The target is the Zn-finger containing NTP pyrophosphohydrolase from Hyphomicrobiales.

Target sequence: MHCPTVPKAFVYLTRGERDLLLVSHPMHPEAGLQVPAGTVEPGEDPEEAARRELPEESGLSAFRIERYLGEHTYDMRPFGREQVHRRFFFHAVLIGEAPERWRHEERHAGPAPIPLEFFWWDLGAGRPDLIAGHGKMLRHLLDG

Starting minibinder: MSIEEKVEKIAKKFIREFMKNKPAGFGEVLKKIQEKYSDEEDKELGKLIIKEVEVVFEIIKRF

Backbone model:
């Protein structure tokens, strides 16, 4: 018996040389730190999903996808969800300006929106500890 | 320290341990909390911790 595979797009958005966009949950800080991500919809390839999800979640629109970093399978069954995520990771680069820290509501957060808070992490200070495997491909972003 | 801050700190510990070990599963985390906070004086705290863990898992599941 197999578990359904759900494709997901994950975005490592950088600003300048070393700033990585992270997501926190101010109403539930124990959820840890994440990066923007979302489900790849029918008829959409993972890069199209990355281009759609980043503005939907963060409100940022001025960026470009720089490259594909690879894929990683993450098992959601320990969280009580009978599915496996096939995660496609992209490096994106901020083109315009962004605040140092801002809040944005997730549009597809179910019955009540959950506020998201966005901020920049200095990768020169070390690799961030991201929950739920969100940091899996950070090594490929940092490859020299 | 407020009750909310205490609940958040305790929930964070259980969530971190779950992430390190992964094989425990969602139900096992809840069971461990129920067992640890089973005394009459702790059971309301245990309920608050479980609620917070459930919210965090819903957040994680959305991505």
């Amino acid at each position: 018996m197999h578990c359904p595979t759900v494709p997901k797009a994950f975005v490592y958005l950088t600003r300048g040389e070393r700033d990585l966009l992270l997501v926190s949950h101010p109403m539930h800080p124990e959820a840890g730190l994440q990066v923007p991500a979302g489900t790849v919809e029918p008829g959409e390839d993972p890069e199209e999903a990355a281009r759609r999800e980043l503005p939907e979640e963060s409100g940022l629109s001025a960026f470009r996808i720089e490259r594909y970093l690879g894929e990683h399978t993450y098992d959601m069954r320990p969280f009580g969800r009978e599915q496996v995520h096939r995660r496609f990771f992209f490096h994106a680069v901020l083109i315009g300006e962004a605040p140092e820290r801002w809040r944005h509501e997730e549009r597809h957060a179910g019955p009540a929106p959950i506020p998201l808070e966005f901020f920049w992490w200095d990768l020169g200070a070390g690799r961030p500890d991201l929950i739920a495997g969100h940091g899996k491909m950070l090594r490929h972003l940092l490859d020299g | 320290m407020s009750i909310e801050e205490k609940v958040e700190k305790i929930a964070k510990k259980f969530i971190r341990e779950f992430m390190k070990n992964k094989p425990a599963g969602f139900g096992e985390v809840l069971k461990k909390i129920q067992e640890k906070y089973s005394d009459e004086e702790d059971k309301e705290l245990g309920k608050l911790i479980i609620k917070e863990v459930e919210v965090v898992f819903e957040i994680i599941k959305r991505f």

All structures here are computed rather than measured, as is every verdict on whether binding rises, falls or holds steady.

## Mutant 1: M19D

M19D is predicted to bind better than the starting design and becomes the current lead. Met19, on the binder's first helix, lies against target Phe79 and Ile131. Asp19 gives up Phe79, keeps Ile131 and hydrogen-bonds to the backbone of target Ala132. Methionine's side chain cannot form a comparable bond, which may explain the gain, although contacts elsewhere shift too.

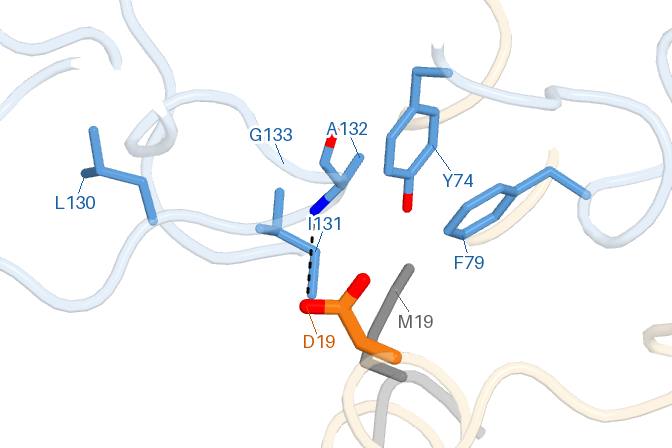
M19D near target Phe79, Ile131 and Ala132, with the old side chain gray, the new one orange and target residues blue. In every panel, a dashed line is a polar contact in that particular model; the discussion ignores those that don't recur across predictions.

## Mutant 2: P23R+F26Y+R62F

P23R+F26Y+R62F underperforms the current lead in silico. Binder Arg62 forms a salt bridge with target Glu106, which phenylalanine cannot do. Binder Phe26 bonds to target Pro78 backbone to backbone, while Pro23 has no stable partner. The mutant cannot be placed reliably on the target, so the cause stays open.

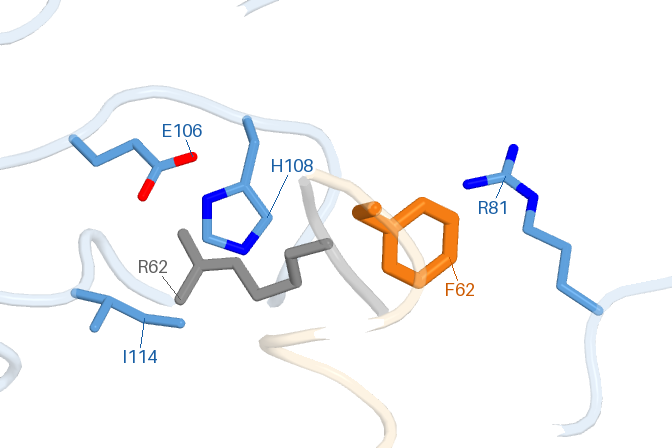
R62F near target Arg81, Glu106 and Ile114.

## Mutant 3: F18R+D19Y+K20E

For F18R+D19Y+K20E, the predicted effect is strongly negative. Its binding mode is uncertain, but arginine puts a charge where binder Phe18 meets the nonpolar target residues Pro78 and Phe79. Bulky tyrosine also replaces the aspartate that bonds to target Ala132. Either could hurt, as could the charge reversal at position 20.

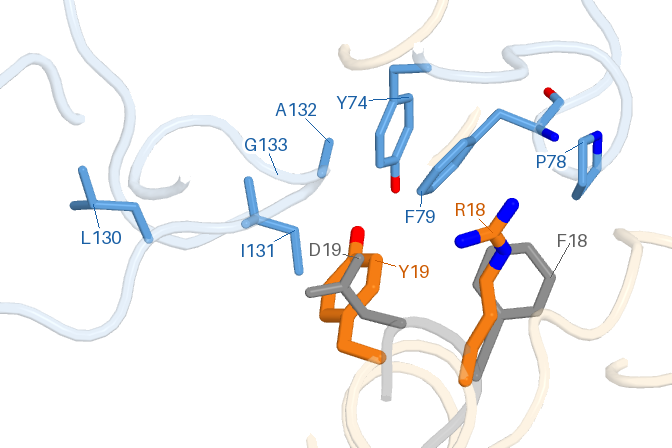
D19Y and F18R, laid onto the earlier design's pose, near target Pro78, Phe79, Ile131 and Ala132.

## Mutant 4: V55I

V55I leaves predicted binding about the same and is not kept. Valine and isoleucine both rest against target His28 from the binder's third helix, and the extra carbon finds no new partner.

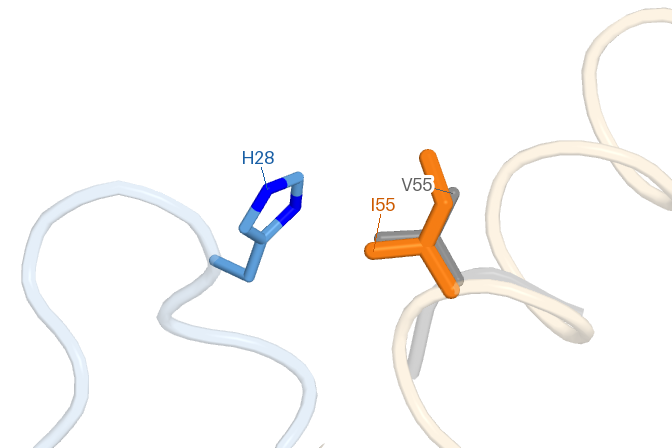
V55I beside target His28.

## Mutant 5: K22E+V55K+K61A

K22E+V55K+K61A roughly ties with the current lead in silico, so the lead stays. Binder position 22 trades target Tyr74 for a glancing contact with Pro78, and Lys55 still reaches target His28. Ala61 loses target Phe79 but keeps the backbone hydrogen bond to target Arg81. Elsewhere, binder Phe26 and Ile60 gain contacts while Asp19 loses its own, so gains and losses may cancel.

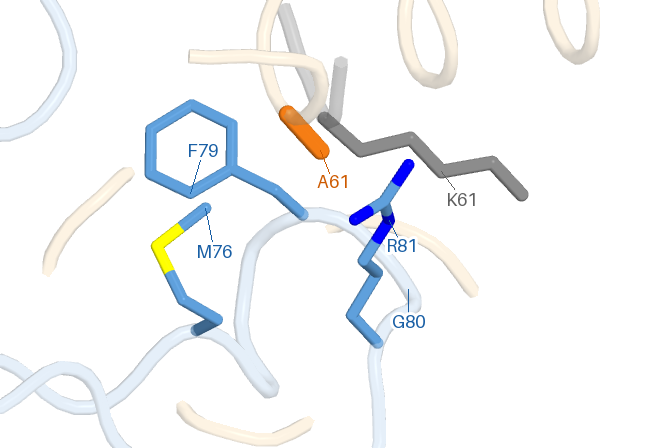
K61A near target Met76, Phe79 and Arg81.

## Mutant 6: I15V+G25P

I15V+G25P is predicted to bind worse. Valine shortens a binder side chain that touches target Glu30. Proline stiffens the binder's loop just before Phe26 and might disturb that residue's backbone bond to target Pro78. Without a dependable model of the complex, both explanations are tentative.

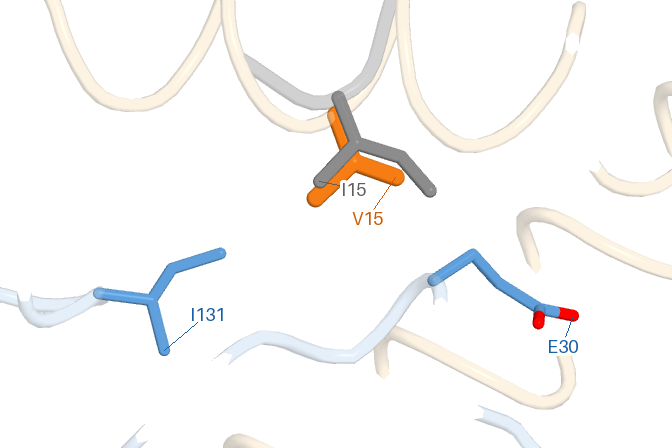
I15V near target Glu30 and Ile131.

## Mutant 7: D19Y+K61Y+F63H

The predicted effect of D19Y+K61Y+F63H is negative. Tyr19 again removes the carboxylate that bonds to target Ala132, and Tyr61 adds bulk beside target Arg81. His63 is more polar than the terminal phenylalanine, which sits against target Gln34 and His134. No clear binding arrangement emerges to separate these effects.

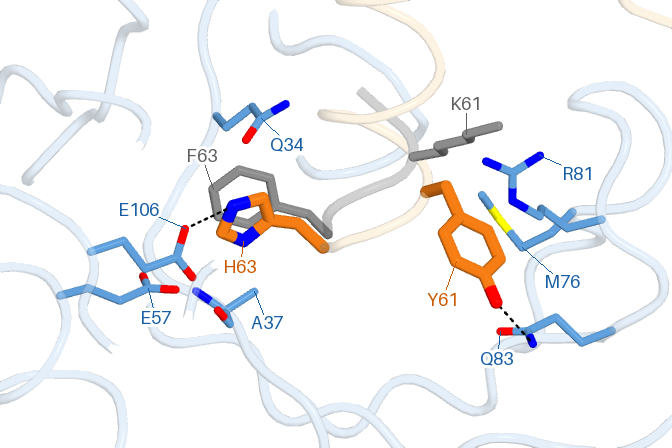
F63H and K61Y near target Gln34, Glu57, Met76 and Arg81.

## Mutant 8: R16L+I60N

In silico, R16L+I60N underperforms the current lead. Leucine cannot keep binder Arg16's salt bridge to target Asp129, and polar asparagine is a poor chemical match for target Phe79 and Ile131, which binder Ile60 covers. Either could matter, though the mutant's placement is unresolved.

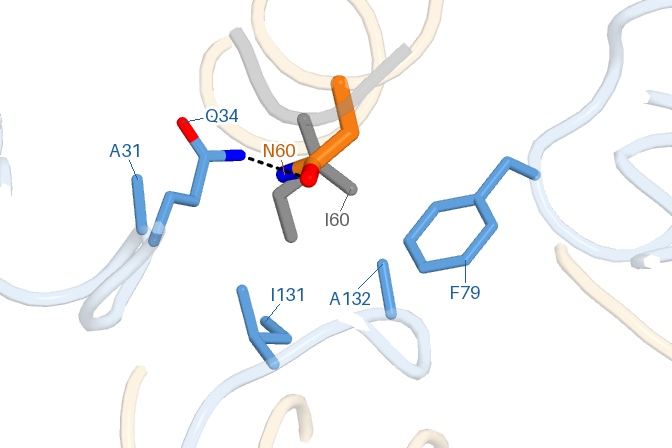
I60N near target Ala31, Phe79 and Ile131.

## Mutant 9: K12E+D19E+F57Y

K12E+D19E+F57Y is predicted to bind worse. Binder Lys12 touches target Glu30, so glutamate there could be repelled. Glu19 may be too long for aspartate's bond to target Ala132, and Tyr57 adds a hydroxyl near target Phe79. These ideas rest on the lead's structure, since the mutant's complex is uncertain.

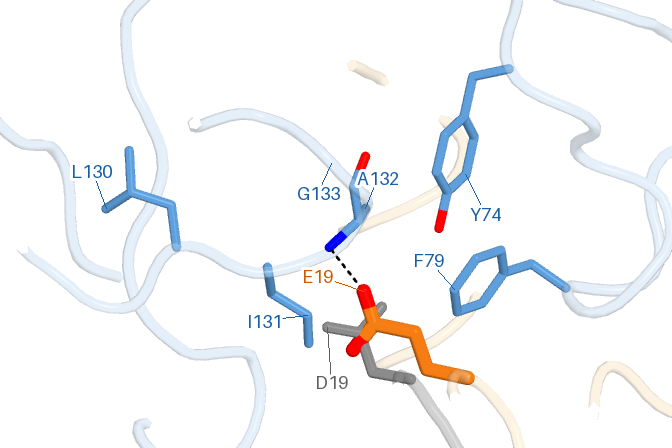
D19E near target Phe79, Ile131 and Ala132.

## Mutant 10: I15R+E52Q

With I15R+E52Q, predicted binding is far worse. On charge alone it looks reasonable, adding a cation near target Glu30 and removing an acid beside it. However, binder Glu52 also hydrogen-bonds to target His28, and arginine may fit poorly in Ile15's space. No trustworthy complex is available to test either idea.

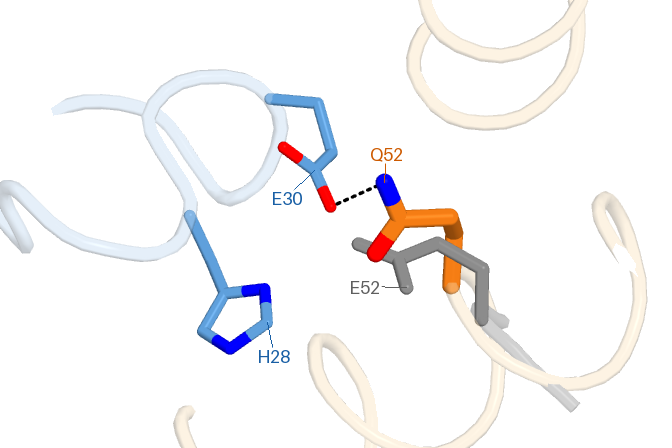
E52Q near target His28 and Glu30.

## Mutant 11: K20M+A24S+R62L

K20M+A24S+R62L underperforms by a wide margin in silico, and its position on the target is unclear. Binder Lys20 and Ala24 have no lasting target contacts in the current lead. Leucine forfeits binder Arg62's salt bridge to target Glu106, but that need not explain so large a drop.

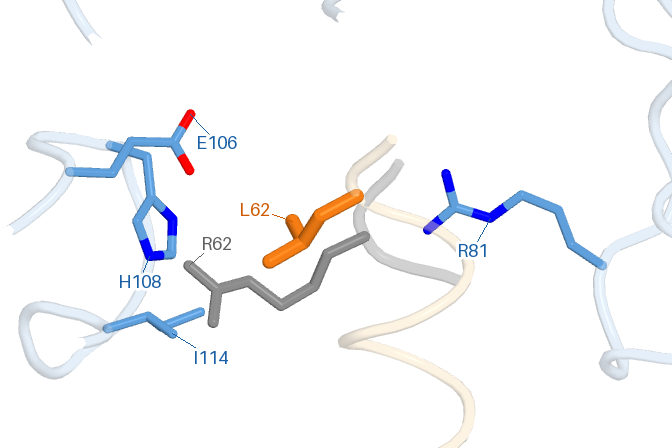
R62L near target Arg81, Glu106 and Ile114.

## Mutant 12: F18M+I60R+F63L

For F18M+I60R+F63L, the predicted effect is negative. The binder loses aromatic rings at position 18, facing target Pro78 and Phe79, and at position 63, facing target Gln34 and His134. Arg60 brings a charge to the hydrophobic surface of target Phe79 and Ile131. That mismatch is a plausible cause, but the modelled complex is too uncertain to confirm it.

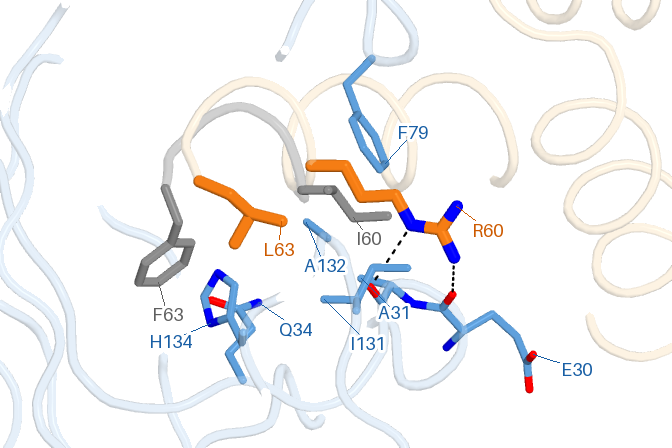
F63L and I60R near target Gln34, Phe79, Ile131 and His134.

## Mutant 13: E8Q+I50V+R62S

E8Q+I50V+R62S outperforms the current lead in silico and replaces it. Binder Glu8 sits close to target Glu30, acid against acid. Gln8 keeps the contact without the repulsion and hydrogen-bonds to the backbone of target Met27. This is an appealing explanation, though the substitution is not tested alone.

Binder position 50 stays out of steady contact. Ser62 gives up target Glu106 and Ile114 and only brushes Arg81, so the salt bridge to Glu106 appears dispensable.

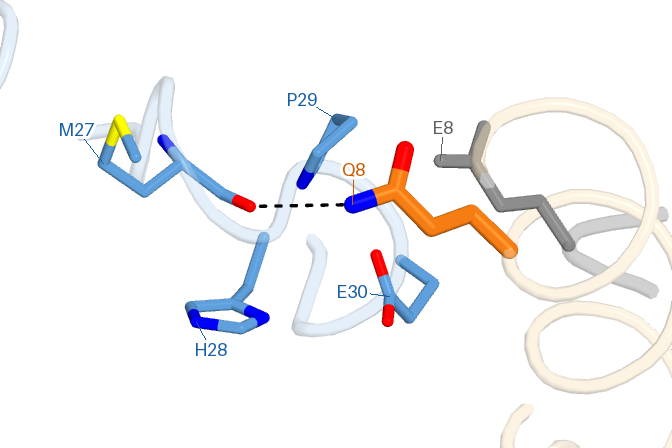
E8Q near target Met27, Pro29 and Glu30.

## Mutant 14: F18V+F26L+K61A

F18V+F26L+K61A is predicted to bind better, and all three substitutions are carried forward. Binder Val18 still meets target Pro78 and Phe79. Leu26 retains the backbone bond to target Pro78 and adds contact with Gly80. Ala61 loses target Phe79 but preserves its backbone bond to Arg81.

Binder Glu58 now forms a salt bridge with target Arg81, and Ser62 gains a backbone bond to target Lys8. Smaller side chains may let the binder settle more closely. K61A also appears in the neutral mutant 5, so it cannot be credited alone.

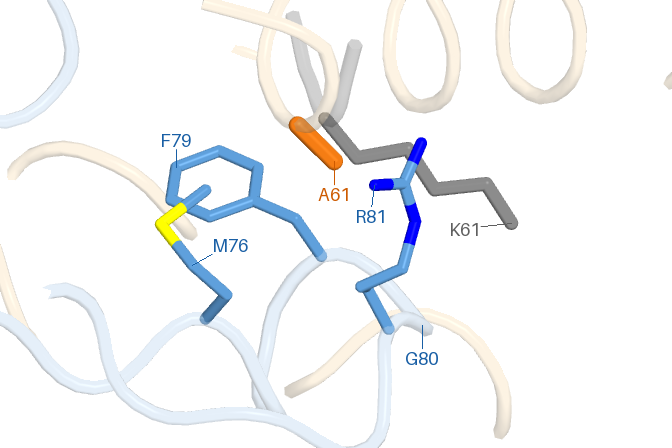
K61A beside target Phe79, Gly80 and Arg81.

## Mutant 15: F63Q

F63Q makes little predicted difference, and Phe63 stays. Glutamine keeps the backbone bond to target Lys8 and the contacts with target Gln34 and His134, while losing His25, His85 and Leu116. The ring thus seems optional, perhaps because the backbone does much of the work at the binder's C-terminus.

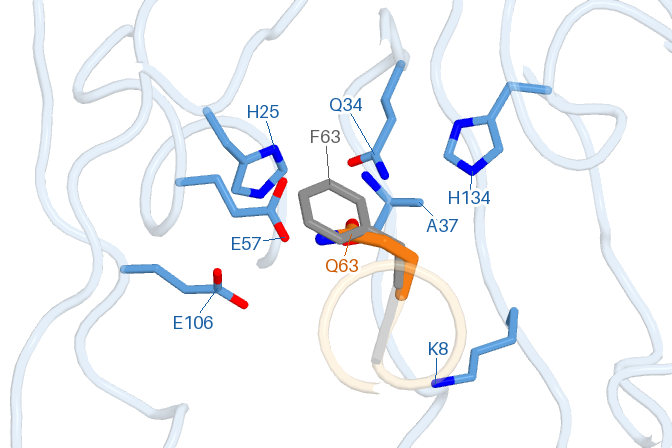
F63Q near target Lys8, His25, Gln34 and His134.

## Mutant 16: K20G

K20G underperforms the current lead in silico. Binder Lys20, without a steady partner in earlier leads, now forms a salt bridge with target Asp129. Glycine removes it and also tends to destabilize helices, so both effects may contribute.

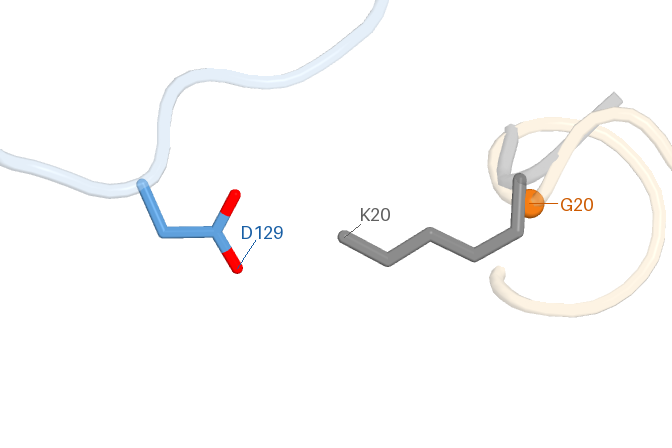
K20G beside target Asp129.

## Mutant 17: K13I+F57A

The predicted effect of K13I+F57A is positive, and both substitutions are kept. Binder position 13 has no steady target contact before or after, and Ala57 still touches target Phe79. Binder Asp19 gains target Phe79, Val56 gains His28 and Ile60 gains Ala31, while Ile15 loses Glu30. Removing the ring may allow a closer fit, although an indirect contribution from Ile13 is possible.

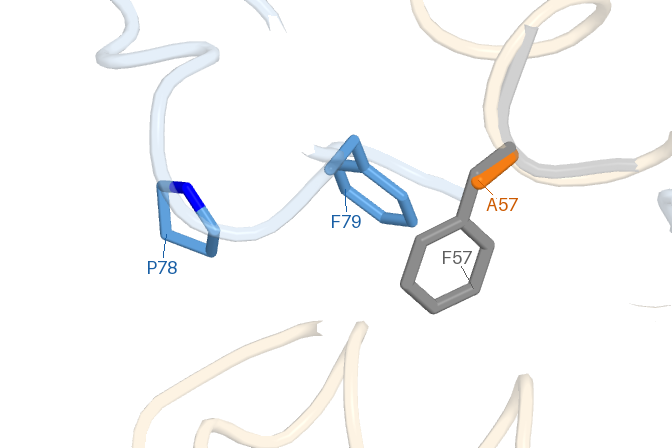
F57A near target Pro78 and Phe79.

## What the predictions favor

The best design overall is mutant 17, which carries E8Q+K13I+F18V+M19D+F26L+I50V+F57A+K61A+R62S. It is predicted to bind far better than the start, and its interface is modelled with confidence.

Final sequence: MSIEEKVQKIAKIFIREVDKNKPAGLGEVLKKIQEKYSDEEDKELGKLIVKEVEVVAEIIASF

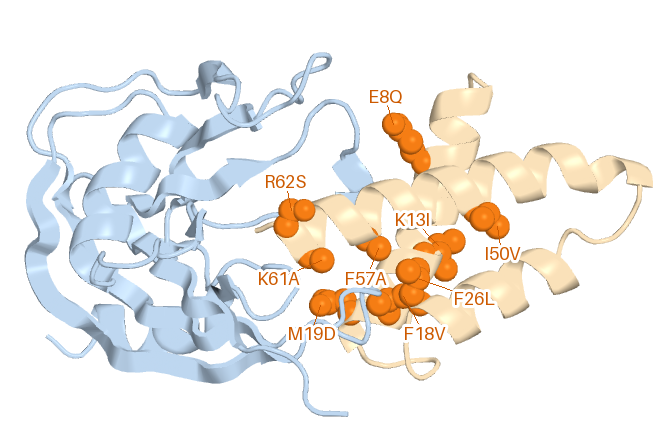
The final complex, with the target pale blue, the binder pale orange and side chains that differ from the start as orange spheres.

The predictions favor compact nonpolar side chains around target Pro78 and Phe79, supplied by binder Val18, Leu26 and Ala57. Binder Ile60 spans target Ala31, Phe79 and Ile131, while Val56 and Ile59 lie against target His28.

The favored polar contacts include binder Asp19 to the backbone of target Ala132 and Lys20 to target Asp129, each supported by a single substitution. The final model also pairs binder Gln8 with the backbone of target Met27, Glu52 with His28 and Glu58 with Arg81. Backbone bonds from binder positions 26 and 61 to 63 hold target Pro78, Arg81 and Lys8. Small residues suffice at 61 and 62, position 55 accepts valine or isoleucine, and 63 accepts phenylalanine or glutamine.

The predictions argue against glycine at binder position 20. More tentatively, since the evidence comes from combined substitutions, they suggest avoiding arginine at 15 or 18, longer side chains in place of Asp19, polar or charged residues at 60, and acids at 8 or 12 beside target Glu30.